# Mutating a minibinder against a thioredoxin domain-containing protein

The starting design was a helical, 75-residue minibinder, modelled with its first helix lying against a thioredoxin domain-containing protein from Bacteroidota. All structures and outcomes here were computed, not measured.

Target sequence, possibly a single domain: MKKIFSLIAIVFLVSCSSTKKIPAVKNTKGDLVGHVTKESFKVEPYGSDWFNDFYEYYETDKEVINKLKPLLKDVKIKGFMGTWCGDSKREIPNFYKLLDEAGFNSKNIELIAVNRSKKAKDLEEGLNIIRVPTFIFYKDGKEIGRFVEHAVDGSTIEKDFLKIVSGQDYKHPYQK

Starting binder: NEPLRDTVRYAKVKASQLFRDTRSRVQRILDEVQPGMPAEEIKGYIDEALEVVQKASPKTAAKIREHYQAALARL

Modelled complex:
């Protein structure tokens, strides 16, 4: 009797406390807030308004993607975006296209839609999310770098990603 | 007029890679294109956008113009 209740309590604690998912819902302004996936943007209005065209017409750098592929093995990505944000509407499709071509496992992507104040029920807390989109790269639970808003001048999103995951010196556009 | 509307979408994506001021101007021009708009009106917006892009990036304008010529041939 006590052993069975202890097992149930452990399962409930793990289920309730450690892996909080807050499925995205529209707020009063019509903006998504919470966890999203690629499939969230394939539905209307996002699919026809921006996602499908940017995904289709972005021309990836295949040489860079080939170099990225072996370096992404132990990487997890946490991203923040706004469905109200033009930079997010540009970079989110590019992000998914290049990672799809690199064969990156989507289970290692956690993407969060934020309101216009860049908040999503504390999912952003402590992460210093100053602009969107922001893609934070982790190895072994440690941040190794981040892409913020757009690629540095003269670069591309996949070239910036390569610098981050290869351990090259990389400063995003707003880093001092 | 689907070939021309496809050129509008293509131009938006290509211009999105340009410097912020040019990107914003092209976006504003091409956002005027509506479903059901006559071909001559759509061409006017594409021409206006190309003029802006040409000044910022002749290479990008060339890519958009190539797509545009192919769309015109399909009308």
């Amino acid at each position: 009797m006590k052993k069975i209740f202890s097992l149930i309590a452990i399962v409930f604690l793990v289920s309730c406390s450690s892996t909080k998912k807050i499925p995205a819902v529209k707020n009063t302004k019509g903006d998504l807030v919470g966890h999203v996936t690629k499939e969230s943007f394939k539905v209307e209005p996002y699919g026809s308004d921006w996602f499908n065209d940017f995904y289709e017409y972005y021309e990836t750098d295949k040489e860079v993607i080939n170099k990225l592929k072996p370096l992404l093995k132990d990487v997890k990505i946490k991203g923040f975006m706004g469905t109200w944000c033009g930079d997010s509407k540009r970079e989110i499709p590019n992000f998914y296209k290049l990672l799809d071509e690199a064969g990156f496992n989507s289970k290692n992507i956690e993407l969060i839609a934020v309101n216009r104040s860049k908040k999503a029920k504390d999912l952003e807390e402590g992460l210093n999310i100053i602009r969107v989109p922001t893609f934070i790269f982790y190895k072994d639970g440690k941040e190794i770098g981040r892409f913020v808003e757009h690629a540095v001048d003269g670069s591309t999103i996949e070239k910036d990603f390569l610098k981050i995951v290869s351990g090259q010196d990389y400063k995003h556009p707003y880093q001092k | 007029n689907e070939p021309l509307r496809d050129t509008v979408r293509y131009a938006k994506v290509k211009a999105s890679q340009l410097f912020r001021d040019t990107r914003s101007r092209v976006q504003r021009i091409l956002d005027e294109v509506q479903p059901g708009m006559p071909a001559e009106e759509i061409k006017g917006y594409i021409d206006e956008a190309l003029e802006v892009v040409q000044k910022a990036s002749p290479k990008t304008a060339a890519k958009i113009r190539e797509h545009y010529q192919a769309a015109l041939a399909r009308l």

Binder V13 rested against target D53, F54 and Y57. Nearby, binder Y10 met target Y57, S16 met target F54 and R90, and Q17 met target Y58. Binder D6 hydrogen-bonded to target Y57, while binder R9, K14 and R23 formed salt bridges with target D53, E59 and D87, respectively.

Each design mutated the parent sequence, meaning the best binder so far, and was compared with it.

## Design 1: K14->L, V26->A and H67->R

Think of these mutations together as a predicted upgrade to binding. On helix 1, L14 gave up lysine's salt bridge to target E59 and only grazed target Y57, as did R67 on helix 4. Position 26 made no steady contact either way. Binder Q17 gained contact with target R90 and a hydrogen bond to target N94, and binder K63 settled against target E59, perhaps outweighing the lost salt bridges of K14 and R23. This became the parent sequence.

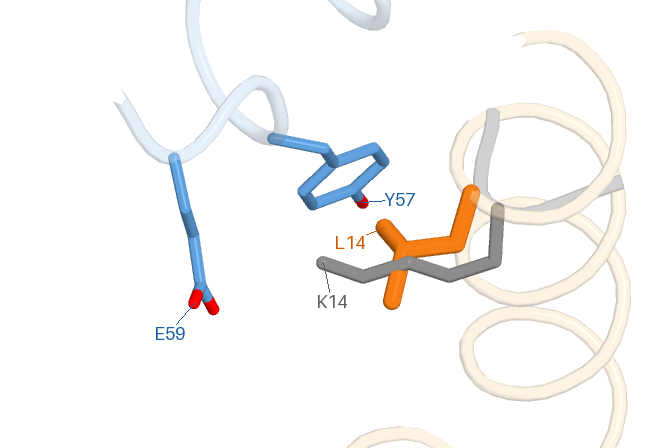
K14->L beside target Y57 and E59, with the old side chain gray, the new one orange and target residues blue. The close-ups each come from a single predicted structure, whose polar contacts are dashed; the description keeps to bonds found in a majority of the models.

## Design 2: L14->F, Q17->M and K63->W

Note that this trio was expected to weaken the complex greatly. No reliable placement emerged, so the new contacts were unknown. Methionine could not reproduce Q17's hydrogen bond to target N94, tryptophan lacked K63's charge for target E59, and phenylalanine added bulk near target Y57. Any of these might have contributed.

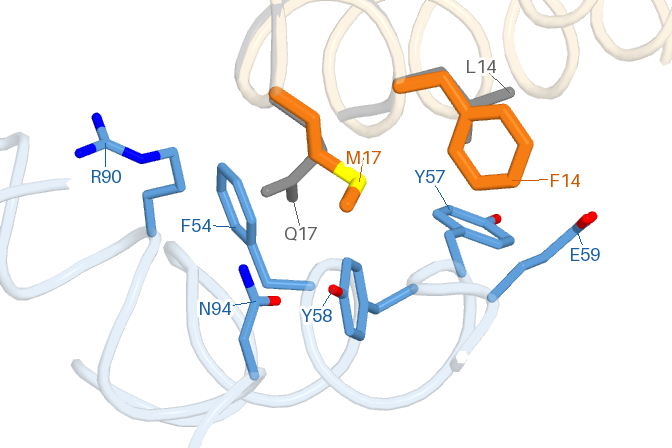
Q17->M and L14->F laid onto the earlier design's pose, near target Y57, Y58, R90 and N94.

## Design 3: S16->A and E32->Q

Incorporating this pair boosted predicted affinity substantially. A16 kept serine's contact with target F54, and a methyl group plausibly suited that aromatic ring better than a hydroxyl. Position 32, on helix 2, had no steady contact before or after, though it shed a negative charge. Binder R9 also reached target Y57, and binder R20 reached target R90. Neither mutation was tested alone, and both entered the parent sequence.

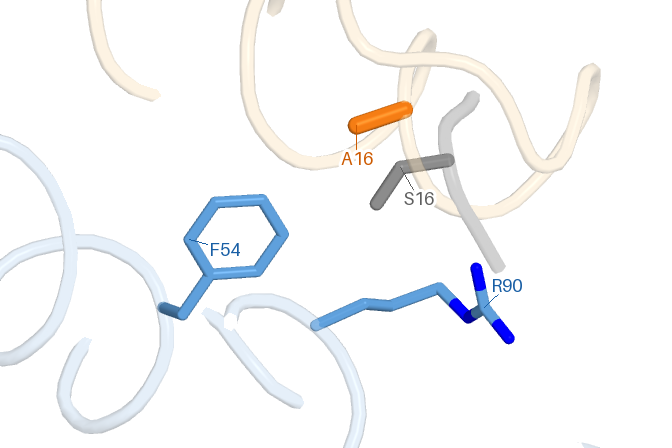
S16->A beside target F54 and R90.

## Design 4: Y10->R and R20->W

With these mutations, the modelled grip on the target loosened sharply, leaving no trustworthy pose. Y10 had rested on target Y57 and hydrogen-bonded to target E59. R20, on helix 2, had contacted target R90, hydrogen-bonded to target H150 and the A151 backbone, and paired with target D153. An uncharged tryptophan probably could not replace that network, though losing Y10's ring may also have mattered.

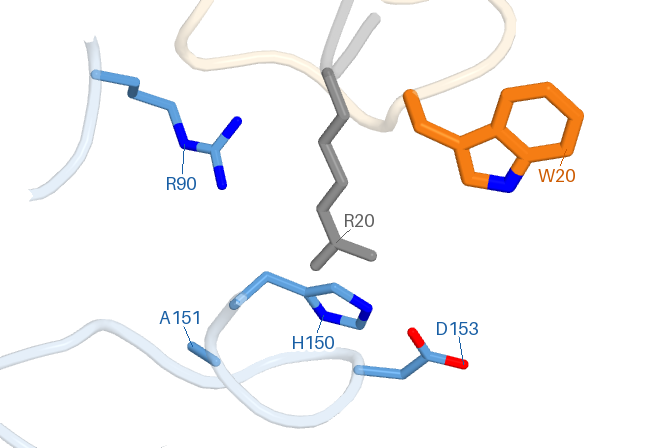
R20->W with target R90, H150, A151 and D153.

## Design 5: R20->H, K63->G and R67->K

If tested, this variant was expected to come out behind the parent sequence. The shorter H20 kept none of arginine's steady contacts, G63 lost the salt bridge to target E59, and K67 only skimmed target Y57, where R67 had by now settled. Contacts thinned at all three sites, so the cost could not be assigned to one.

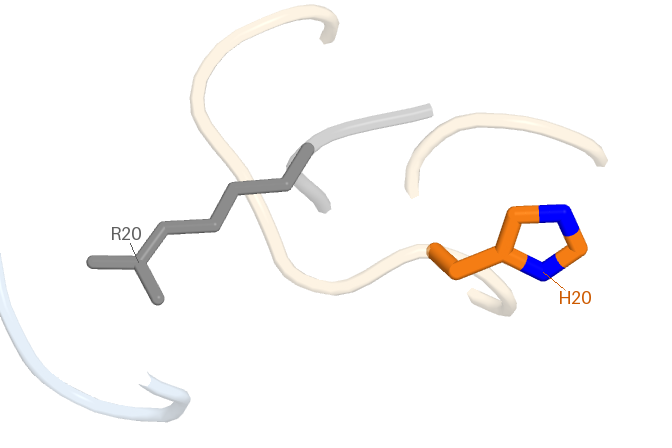
R20->H, with the old binder laid onto the new pose and no target residue close enough to draw.

## Design 6: V13->T and Q17->L

Think of this pair as a computed downgrade to binding. T13 held on to target F54 and Y57 but lost target D53. Threonine resembles valine in shape, yet its hydroxyl may have fitted poorly against aromatic rings. L17 retained target Y58 and R90 and added F54, but that extra contact did not rescue the design.

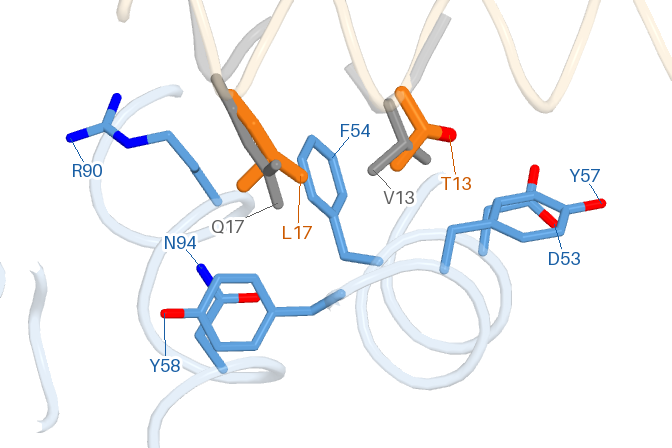
Q17->L and V13->T among target D53, F54, Y57, Y58, R90 and N94.

## Design 7: Q17->S and R20->Q

Note that these mutations were predicted to weaken the complex. The small S17 lost target Y58 and scarcely reached target R90, while Q20 kept none of arginine's steady contacts. Binder R23 regained its salt bridge to target D87, apparently too little to offset two shortened side chains.

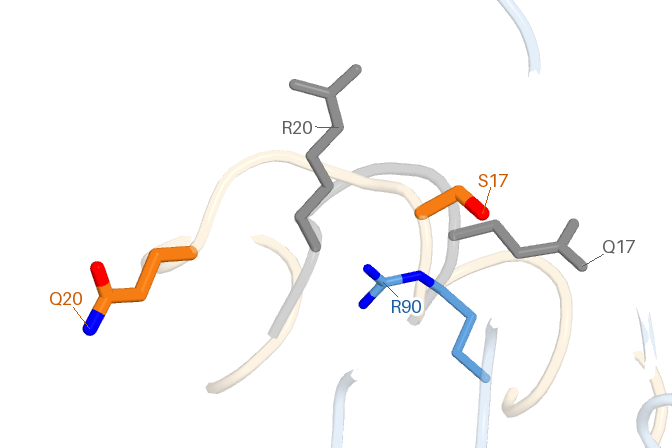
R20->Q and Q17->S near target R90, with the old binder laid onto the new pose.

## Design 8: F19->P and Q27->G

Incorporating these two mutations raised predicted affinity. Neither position had steady target contacts before or after, so the effect was probably indirect. Proline restricts the backbone and may have reshaped the loop just before helix 2, which holds G27. Binder R20 left target R90 and now paired with target E149, R23 bridged to target D87, and A16 gained contact with target R90. This became the parent sequence.

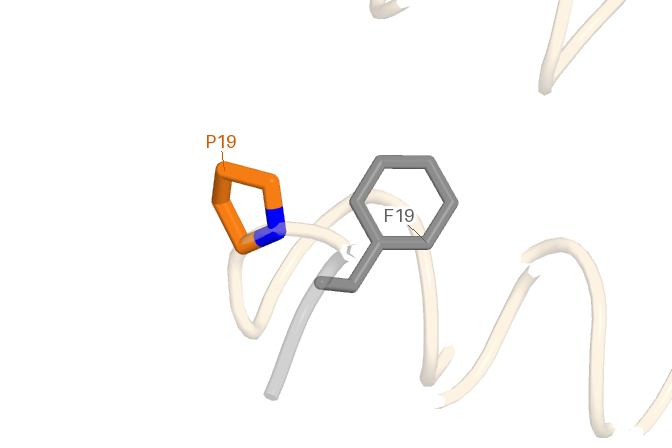
F19->P, with the old binder laid onto the new pose and no target residue close enough to draw.

## Design 9: V13->I and A16->G

This variant's predicted grip loosened markedly. I13 touched the same target residues as valine: D53, F54 and Y57. G16, however, lost target F54 and barely reached target R90. Removing alanine's methyl group may have left a gap, and glycine also tends to destabilize helices, although crowding by isoleucine could not be excluded.

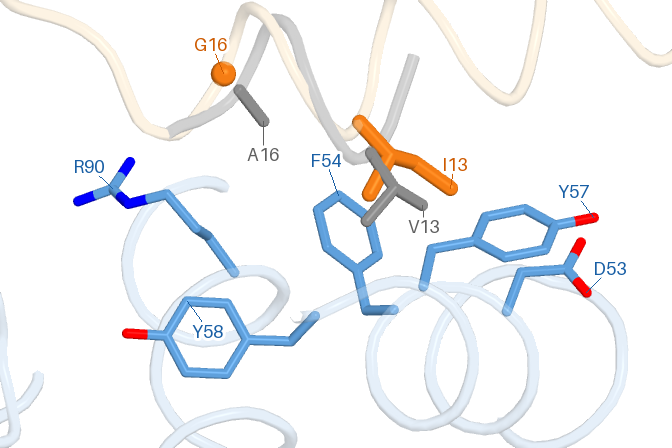
V13->I and A16->G against target D53, F54, Y57, Y58 and R90.

## Design 10: R9->Y and Y10->F

In a test, this pair was predicted to fall far behind the parent sequence. The binder could not be placed with confidence. Tyrosine lacked the charge that had paired R9 with target D53. Phenylalanine preserved the ring that Y10 had laid against target Y57 but dropped its hydroxyl. Without a dependable structure, the cause remained uncertain.

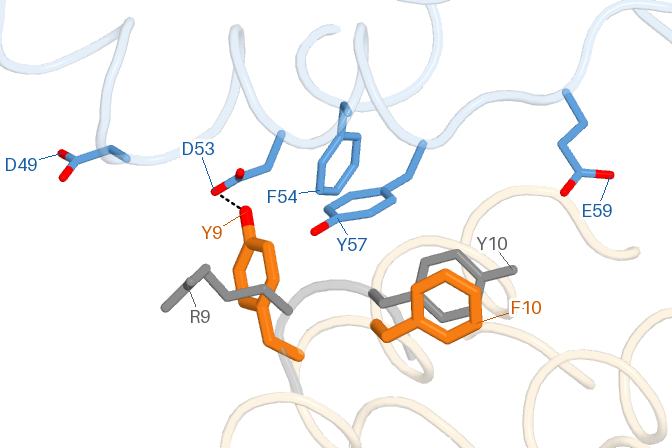
R9->Y and Y10->F near target D49, D53, F54, Y57 and E59.

## Design 11: Q17->E, R20->Y and R23->D

Think of this set as a large predicted downgrade. E17 still hydrogen-bonded to target N94, but it lost target Y58 and put a negative charge near target E91. Y20 and D23 made no steady contacts, forfeiting the salt bridges to target E149 and D87. Making the binder more negative opposite these acidic residues was a likely cause.

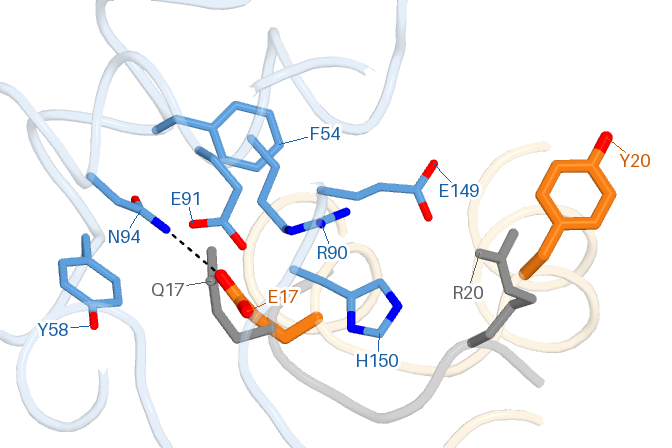
Q17->E and R20->Y near target Y58, R90, E91, N94 and E149.

## Design 12: S24->D and E51->A

Note that this pair was expected to leave the complex about as strong as before. These positions, on helices 2 and 3, had no steady target contact in either form. Binder R9 lost its salt bridge to target D53 while gaining contact with target Y57, suggesting that this bridge was not indispensable. The parent sequence stayed.

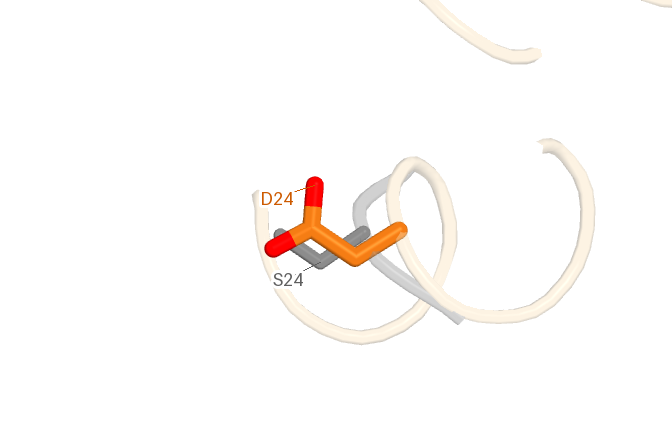
S24->D, with no target residue close enough to draw.

## Design 13: Q17->L, A26->V and E51->R

Incorporating these mutations reduced predicted affinity sharply. L17 kept target Y58 but lost both target R90 and the hydrogen bond to target N94, which leucine's side chain cannot form. Positions 26 and 51 stayed clear of the target. That made position 17 the leading suspect, though the others could have affected the binder's fold.

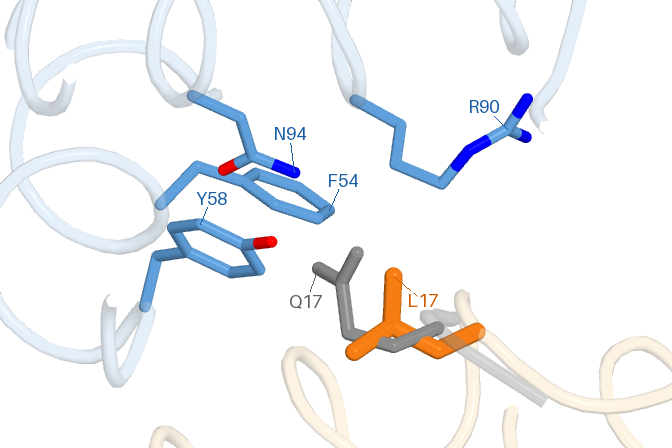
Q17->L with target F54, Y58, R90 and N94.

## Design 14: Q17->L and R20->G

The modelled grip of this variant loosened greatly. L17 kept target Y58 and R90 but again lacked the bond to target N94. G20 lost the salt bridge to target E149, and binder R23 lost its bridge to target D87. Added contacts from helix 1 to target Y57 and E59 apparently could not compensate.

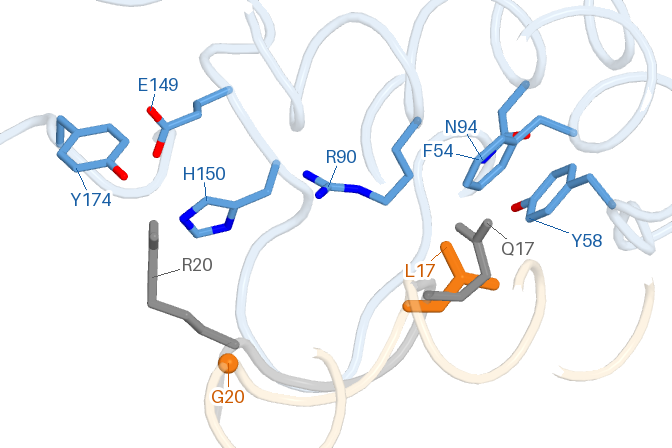
Q17->L and R20->G near target Y58, R90, N94 and E149.

## Design 15: D6->V and K63->D

If tested, this variant was expected to finish roughly level with the parent sequence. V6 lost aspartate's hydrogen bond to target Y57 and merely brushed it. D63 replaced a salt bridge to target E59 with a like-charge encounter. The contacts did not explain this tolerance, and neither mutation was kept.

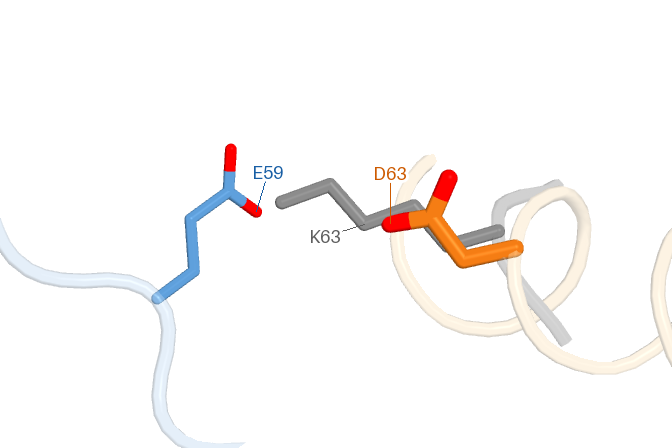
K63->D beside target E59.

## The final binder

Design 8 was the best overall, with a confidently modelled interface and far better predicted binding than the start. It carried K14->L, S16->A, F19->P, V26->A, Q27->G, E32->Q and H67->R.

Final sequence: NEPLRDTVRYAKVLAAQLPRDTRSRAGRILDQVQPGMPAEEIKGYIDEALEVVQKASPKTAAKIRERYQAALARL

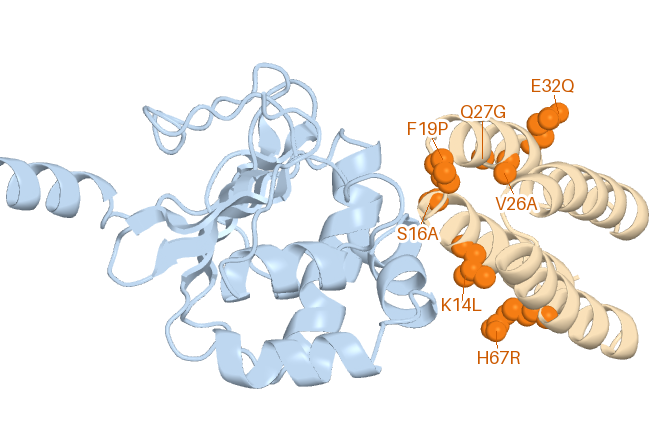
The final complex, with the target pale blue, the binder pale orange and side chains that differ from the start as orange spheres.

## What this target wants from a binder

The predictions favored compact, nonpolar side chains against the target's aromatic patch: binder V13 on target F54 and Y57, and A16 on target F54 and R90. Binder R9 and Y10 flanked these, meeting target D53 and Y57.

Further along, they favored glutamine at binder position 17, long enough to reach target Y58 and R90 and able to hydrogen-bond to target N94 without adding charge. They also favored arginine at 20, within reach of target E149 or D153, with binder R23 facing target D87. Every design replacing Q17 or R20 fared worse, although always alongside other mutations. Proline at binder position 19 accompanied a gain, possibly by positioning those arginines.

Binder positions 6, 24, 51 and 63 looked more forgiving. The predictions argued against threonine or isoleucine at 13, glycine at 16, uncharged replacements at 20, and acidic side chains at 17 and 23, with the caution that each was tried only in combination.